# A minibinder against a PPOX class F420-dependent oxidoreductase

A tryptophan was the most distinctive residue of this site on an Actinomycetota PPOX class F420-dependent oxidoreductase. It sat on a largely hydrophobic helical stretch, beside loops bearing polar and positively charged side chains. All structures here were predicted, and every binding outcome was computed from them rather than measured.

Target sequence: MTAMSAIADEKYLQLTTFTRDGTPKQVPVWVVGMGDGTLGFTTALDTWKVKRIRHTPGVELVPSNARGVPKDGATPVEGTAEVVTGSRYEEILSRVKAKYGWQVGVVRFIAKLRRQEAVNCAVVVTLDS

Starting binder and first template: MRELKEAIARLVDKVLEKGRVERRDVREYERLLAELERHGLSRSDRERVDEFYRKFERLSRSSDADDKFDARMIFYYLNMILYKAVERKIEAEQ

Modelled complex:
């Protein structure tokens, strides 16, 4: 419980998803704890990370800086990811808004200015440890 | 008012394209803020601008890449505050 709570408090995590042939792909994500030992984050539905999770749900998370570089001494944690929509997405979005506040507003503002609004979903990660 | 809204959007777009905030961008933000202040800026918007502008100045002086990233996010937020204030003024004129 406390280990999950610690990783859930990180500002940035590097998410690793895998192609079908096992090639790792890394991006930074904003995560929240879900209160039940899982993590959540939101993302656009039509992205490669979502497609990879649907085919290969095994993922890794590691604390990182804003550029997605793992923090010194951080060890990746393995987990299983599930793409969610509907009410489960809305719950995760609410938690993301609570944690990241004004930054969520900035992201949405930029998307509107550039006419790049997308259909969103969320991802729930259950850690293996 | 519409021209002010568009100028704010252009400033944000320029910073997005460059990936960095330059001194001339800060000067443009300050001119846009001064223009909006002449039309009136709510107390809560002014307090939020003052708070985040100080944070922006502190982080933008750092050589640390994470601080510069945070400063740029705050710069977008500062412009968002102005943009939404202008939008509210435009809507109030209807």
């Amino acid at each position: 419980m406390t280990a999950m709570s610690a990783i859930a408090d990180e500002k940035y995590l590097q998410l690793t998803t895998f192609t079908r042939d096992g090639t790792p792909k890394q991006v930074p994500v904003w995560v929240v704890g879900m209160g039940d030992g899982t993590l959540g984050f939101t993302t656009a539905l039509d992205t490669w990370k979502v497609k990879r999770i649907r085919h290969t749900p095994g993922v890794e998370l590691v604390p990182s800086n804003a550029r997605g570089v793992p923090k010194d001494g951080a060890t990746p944690v393995e987990g299983t990811a599930e793409v969610v929509t509907g009410s489960r997405y809305e719950e995760i979005l609410s938690r993301v808004k609570a944690k990241y506040g004004w930054q969520v507003g900035v992201v949405r503002f930029i998307a509107k200015l550039r006419r790049q609004e997308a259909v969103n979903c969320a991802v729930v990660v259950t850690l293996d440890s | 008012m519409r021209e002010l809204k568009e100028a704010i959007a252009r400033l944000v777009d320029k910073v997005l394209e460059k990936g960095r905030v330059e001194r001339r961008d800060v000067r443009e933000y300050e001119r846009l803020l001064a223009e909006l202040e002449r039309h009136g800026l709510s107390r809560s918007d002014r307090e939020r601008v003052d708070e985040f502008y100080r944070k922006f100045e502190r982080l933008s002086r750092s050589s640390d890449a994470d601080d510069k990233f945070d400063a740029r996010m705050i710069f977008y937020y500062l412009n968002m505050i102005l943009y939404k204030a202008v939008e509210r003024k435009i809507e109030a004129e209807q």

## Binder helix 4 along the target helix

F52M/I74L/Y76F changed binder Phe52 in helix 3 and Ile74 in helix 4, both against target Trp102, and binder Tyr76, against target Val106 and Ile110. Computed binding held about level, and the template stayed. Met52 made no lasting contact, while Leu74 and Phe76 kept their predecessors' partners, suggesting that the hydroxyl at 76 was dispensable.

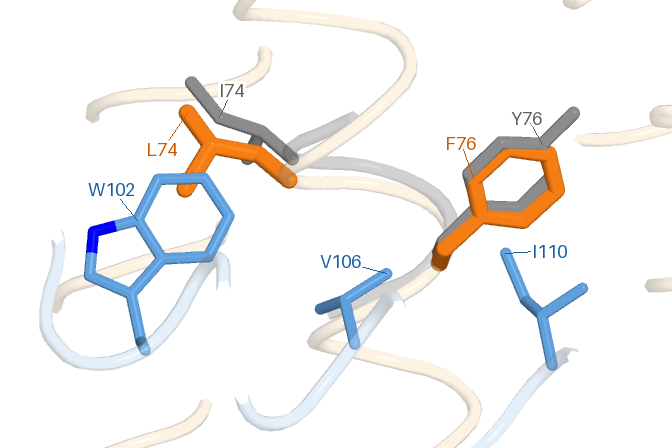
Y76F and I74L by target Trp102, Val106 and Ile110, with old side chains gray, new ones orange and target residues blue. Each close-up shows one of several predicted models, with close polar atoms joined by dashes; the description keeps to bonds found in a majority of the models.

In E17D/F69E/M73L, the original residues had respectively grazed target Arg114, rested on Ala66, and covered Trp102 and Val106. The modelled interface fared about the same, so the template was retained. Binder Asp17 and Glu69 formed salt bridges to target Arg114 and Arg67, and binder Leu73 added target Gln103. Losing the bridge from binder Asp66 to Arg67 may have offset these gains.

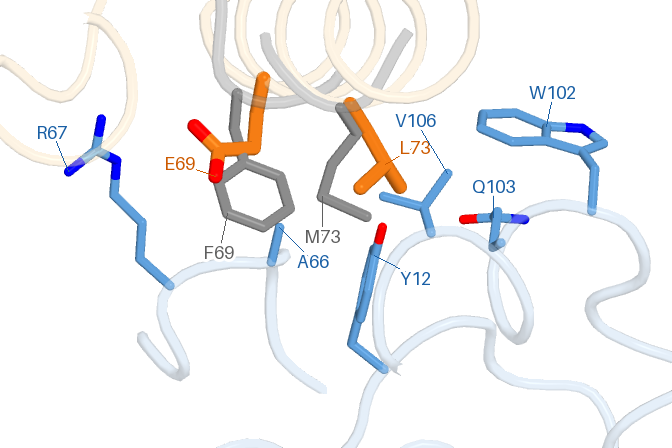
M73L and F69E with target Tyr12, Ala66, Arg67, Trp102, Gln103 and Val106.

L16A/I74T/Y77E replaced binder Leu16, which reached from helix 1 to target Ile110 and Arg114, and two residues lying on target Trp102, the tyrosine also meeting Val106. Computed binding went up, and this mutant became the template. Binder Ala16 lost Ile110, Thr74 only brushed Trp102, and Glu77 kept both partners. Binder Asp66 lost its salt bridge but, with Phe69, gained target Tyr12, while binder Met73 reached target Trp30. Smaller side chains may have let helix 4 settle toward the loops.

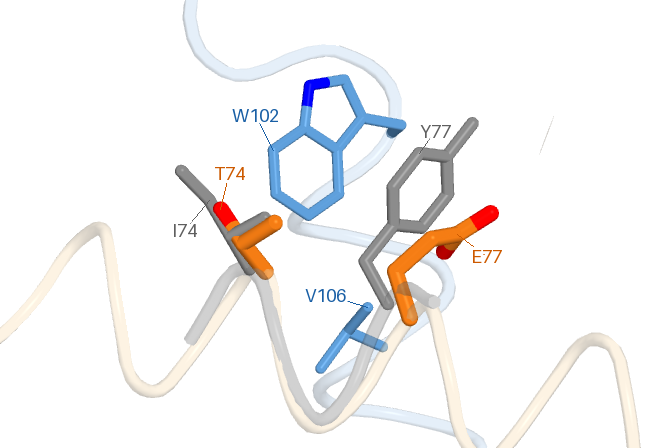
Y77E and I74T beside target Trp102 and Val106.

## The target loops and the middle of helix 4

Before D66N/D70E/Y83F, binder Asp66 touched target Tyr12 and Asn65 and hydrogen-bonded to the Ala66 backbone. Binder Asp70 paired with target Lys11, and binder Tyr83 lay on target Phe109 and Leu113. The modelled interface improved, and all three swaps entered the template. The contacts were unchanged and did not explain the gain, though phenylalanine may have suited its nonpolar neighbours better.

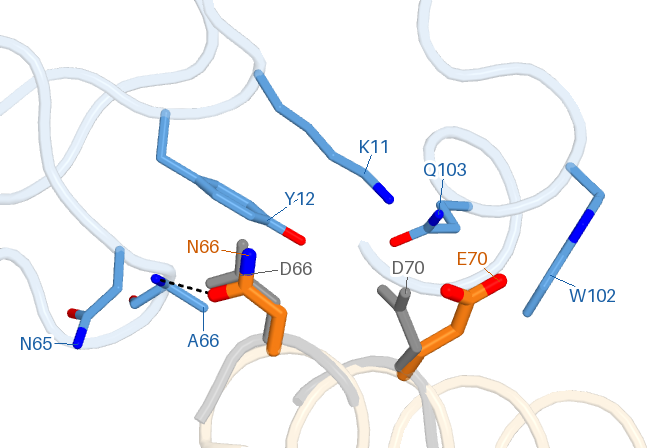
D66N and D70E near target Lys11, Tyr12, Asn65 and Ala66.

K55L/F69Y/Y76V altered a helix 3 lysine skimming target Trp102, the ring on target Tyr12, Trp30 and Ala66, and the ring on target Val106 and Ile110. Computed binding went down sharply, with no reliable placement of the binder. An added hydroxyl at 69 or lost reach at 76 could have been responsible.

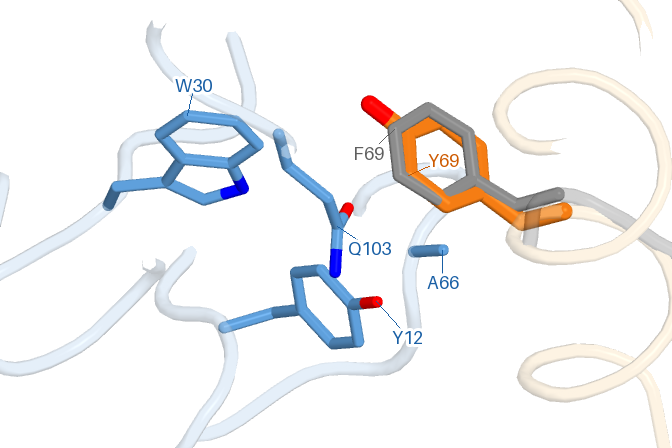
F69Y laid onto the template's pose, by target Tyr12, Trp30, Ala66 and Gln103.

F69Y/M73F/E77K combined that same swap at 69 with changes to binder Met73, nestled among target Trp30, Trp102, Gln103 and Val106, and binder Glu77, on Trp102 and Val106. The modelled interface deteriorated greatly. Phe73 added target Val107, but binder Tyr69 lost target Trp30 and binder Met80 lost target Gly105. The bulkier rings perhaps shifted the helix.

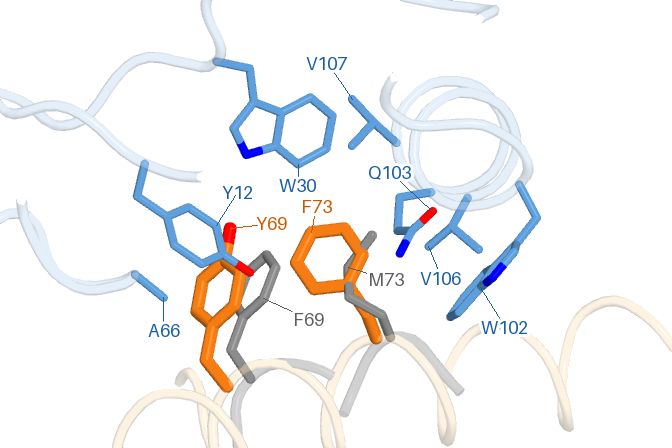
M73F and F69Y among target Tyr12, Trp30, Trp102 and Val107.

The mutant K55R/M73A/Y76F revisited the lysine bordering target Trp102, the methionine spanning target Trp30 and the helix, and the tyrosine on target Val106 and Ile110. Computed binding went far down, and no dependable complex emerged. Since Y76F had been tolerated earlier, a cavity left by alanine at 73 was a plausible cause.

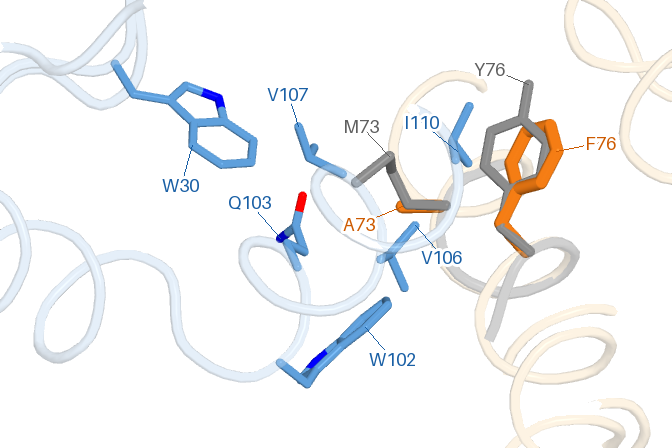
M73A and Y76F overlaid on the template's pose, with target Trp30, Trp102, Val106 and Ile110.

## The target helix and its flanks

A16R/E77T/M80S replaced an alanine touching target Arg114, a glutamate on target Trp102 and Val106, and a methionine across target Gly105, Val106 and Phe109. A large deterioration of the modelled interface followed. Binder Arg16 put positive charge beside Arg114, whose salt bridges to binder Asp13 and Glu17 vanished. Thr77 scarcely reached its partners, and Ser80 kept only Phe109. Repulsion and thinner packing probably both contributed.

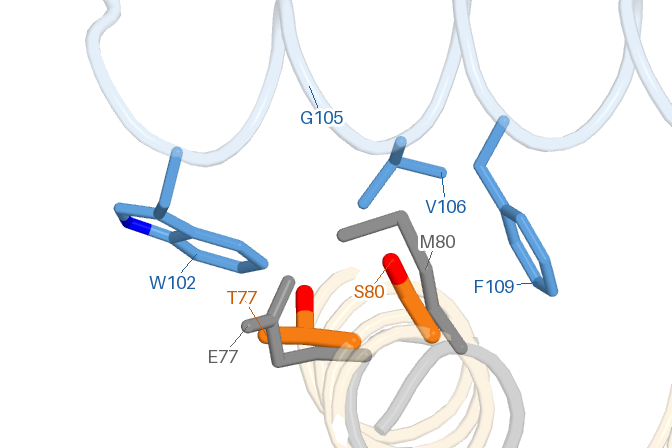
M80S and E77T against target Trp102, Gly105, Val106 and Phe109.

M73R/T74F/E77P exchanged three binder residues around target Trp102, with the methionine and glutamate lying against it and the threonine at its fringe. Computed binding went down steeply. Phe74 and Pro77 met Trp102, but Arg73 traded the methionine's packing for a hydrogen bond to target Tyr12, which binder Asn66 and Phe69 no longer touched. Charge likely fitted poorly at 73, and proline may have distorted helix 4.

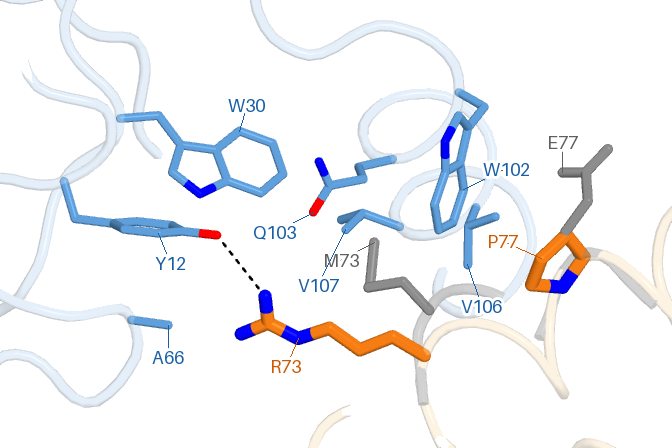
M73R and E77P with target Tyr12, Trp30, Trp102 and Val106.

In E17L/M80I/F83I, the outgoing glutamate had paired with target Arg114, the methionine had covered target Gly105, Val106 and Phe109, and the phenylalanine had met target Phe109 and Leu113. The modelled interface deteriorated severely, leaving the binder's position uncertain. Leucine could not form the salt bridge, and β-branched isoleucines may have lacked the necessary reach.

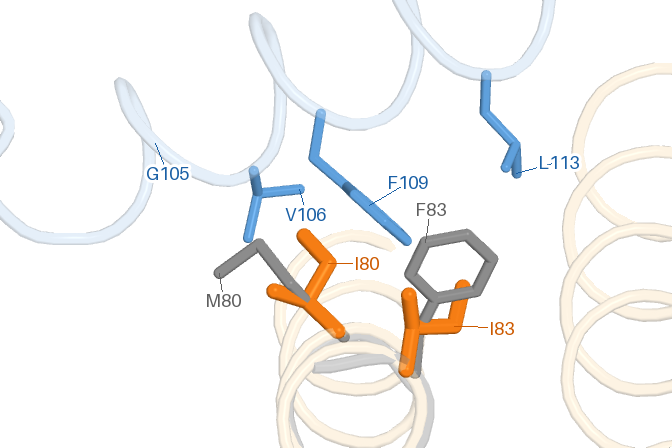
M80I and F83I placed on the template's pose, by target Gly105, Val106, Phe109 and Leu113.

E17W/F69W/M73L changed the same partner of target Arg114, along with both binder residues on target Trp30. Computed binding again went far down, without a trustworthy docked arrangement. M73L had been tolerated in the starting design, so the bulky tryptophans seemed likelier causes.

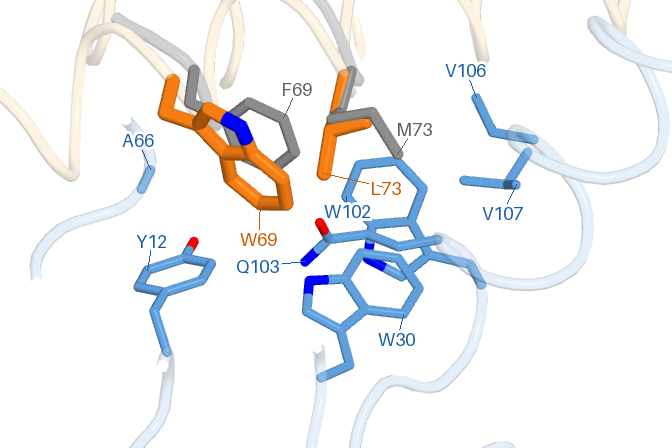
M73L and F69W superimposed on the template's pose, near target Tyr12, Trp30, Ala66 and Trp102.

T74N/E77L/M80R swapped the threonine grazing target Trp102, the glutamate on target Trp102 and Val106, and the methionine over target Gly105, Val106 and Phe109. The modelled interface deteriorated markedly. Asn74 and Leu77 preserved the old contacts, but Arg80 held only Phe109. Binder Phe52 and Met73 lost target Trp102 and Trp30, respectively. A charged group over the nonpolar glycine patch may have displaced the binder.

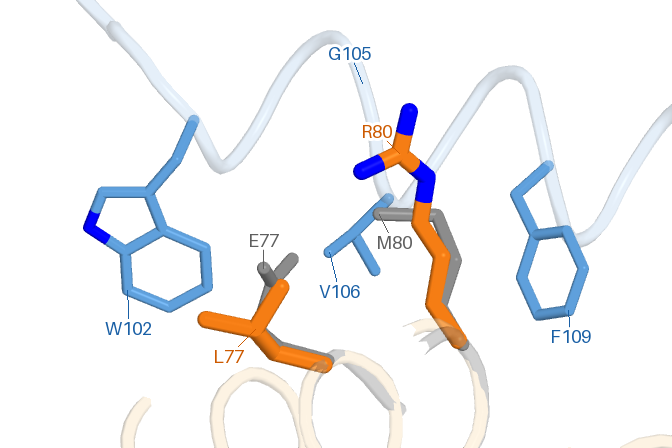
M80R and E77L facing target Trp102, Gly105, Val106 and Phe109.

## Binder helix 1 and the loop-facing end of helix 4

V12I/N66L/M80G altered binder Val12, on target Phe109 and Leu113, binder Asn66, hydrogen-bonded to target Ala66, and again the methionine over target Gly105. Computed binding went down heavily, and the binder found no convincing position. Losing the polar side chain at 66 or all side-chain packing at 80 could have explained it.

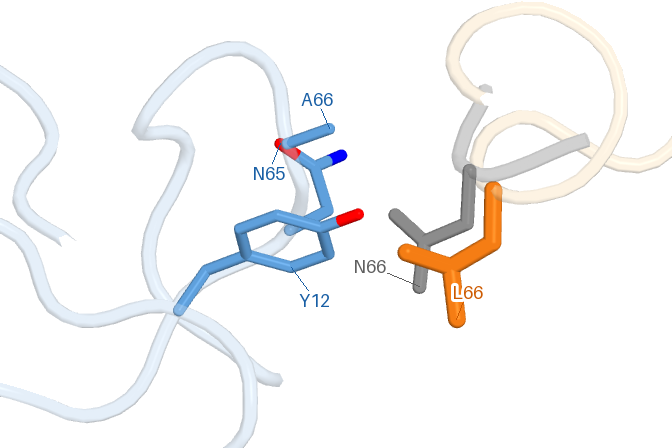
N66L laid onto the template's pose, beside target Tyr12, Asn65 and Ala66.

A16F/A65Y/N66D replaced one alanine on target Arg114, another on target Asn65 and Arg67, and the asparagine bonded to target Ala66. Computed binding went up, making this mutant the template. Binder Phe16 added target Ile110, and binder Tyr65 lay on target Ala66 and Arg67. Binder Asp66 kept the asparagine's contacts, although Phe69 lost target Trp30. The new rings may have covered more surface at both ends of the site, but neither was tested alone.

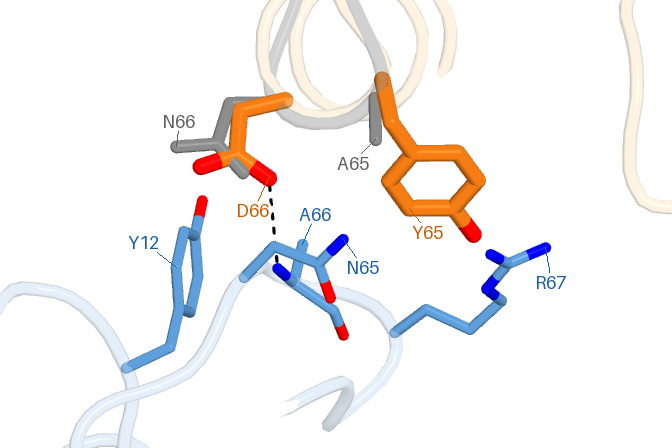
N66D and A65Y with target Tyr12, Asn65, Ala66 and Arg67.

F69A/M73N/T74I changed the ring on target Tyr12 and Ala66, the methionine between target Trp30 and the helix, and the threonine near target Trp102. The modelled interface deteriorated sharply. Binder Ile74 met Trp102, but Ala69 hardly touched the target, and Asn73 lost target Trp30 and Val106 while hydrogen-bonding to Gln103. That bond apparently could not repay the lost hydrophobic packing.

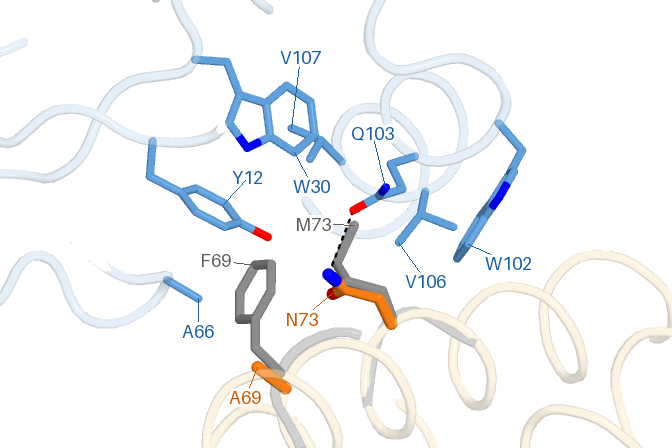
M73N and F69A among target Tyr12, Trp30, Ala66, Trp102 and Gln103.

F16L/R48L/E70Q swapped the ring on target Ile110 and Arg114, a helix 3 arginine without stable target contact, and the glutamate paired with target Lys11. Computed binding went down by a wide margin. Binder Leu16 kept both partners, while Gln70 exchanged its salt bridge for hydrogen bonds to target Tyr12 and Gln103. Binder Glu17 also lost its bridge to Arg114. Those losses may have outweighed a new bridge from binder Glu87 to target Lys112.

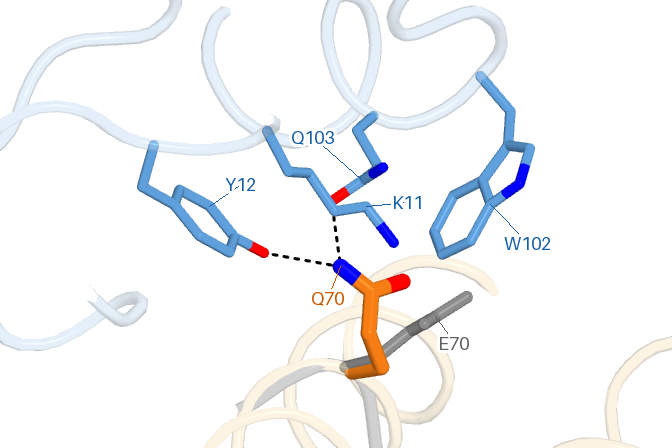
E70Q beside target Lys11, Tyr12, Trp102 and Gln103.

## The whole interface

The best design was the A16F/A65Y/N66D mutant, differing from the start by L16F/A65Y/D70E/I74T/Y77E/Y83F. Its computed binding was far above the starting design's, and its interface was confidently predicted.

Final sequence: MRELKEAIARLVDKVFEKGRVERRDVREYERLLAELERHGLSRSDRERVDEFYRKFERLSRSSDYDDKFEARMTFYELNMILFKAVERKIEAEQ

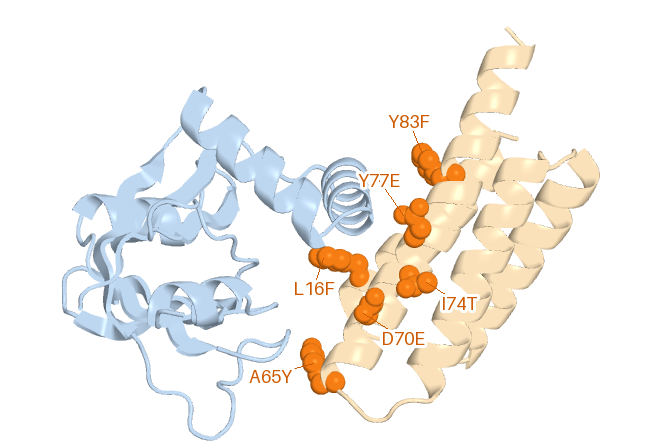
The final complex, with the target pale blue, the binder pale orange and side chains differing from the start as orange spheres.

The predictions favored a hydrophobic stripe along binder helix 4. Flexible methionines suited position 73, among target Trp30, Trp102, Gln103 and Val106, and position 80, over target Gly105 and Phe109. Aromatic rings at binder 16, 76 and 83 lined the target helix, while those at 65 and 69 covered the loops. Beside target Trp102, threonine at binder 74 and glutamate at 77 sufficed.

At the edges, the models favored acids at binder 13 and 17 for target Arg114 and at binder 70 for target Lys11, with aspartate or asparagine at binder 66 for the target Ala66 backbone. They disfavored mutants with tiny, polar or charged residues at 73 or 80, a ring at 73, larger rings at 69, or positive charge facing Arg114. Because swaps always came in groups, each positional preference remained an inference.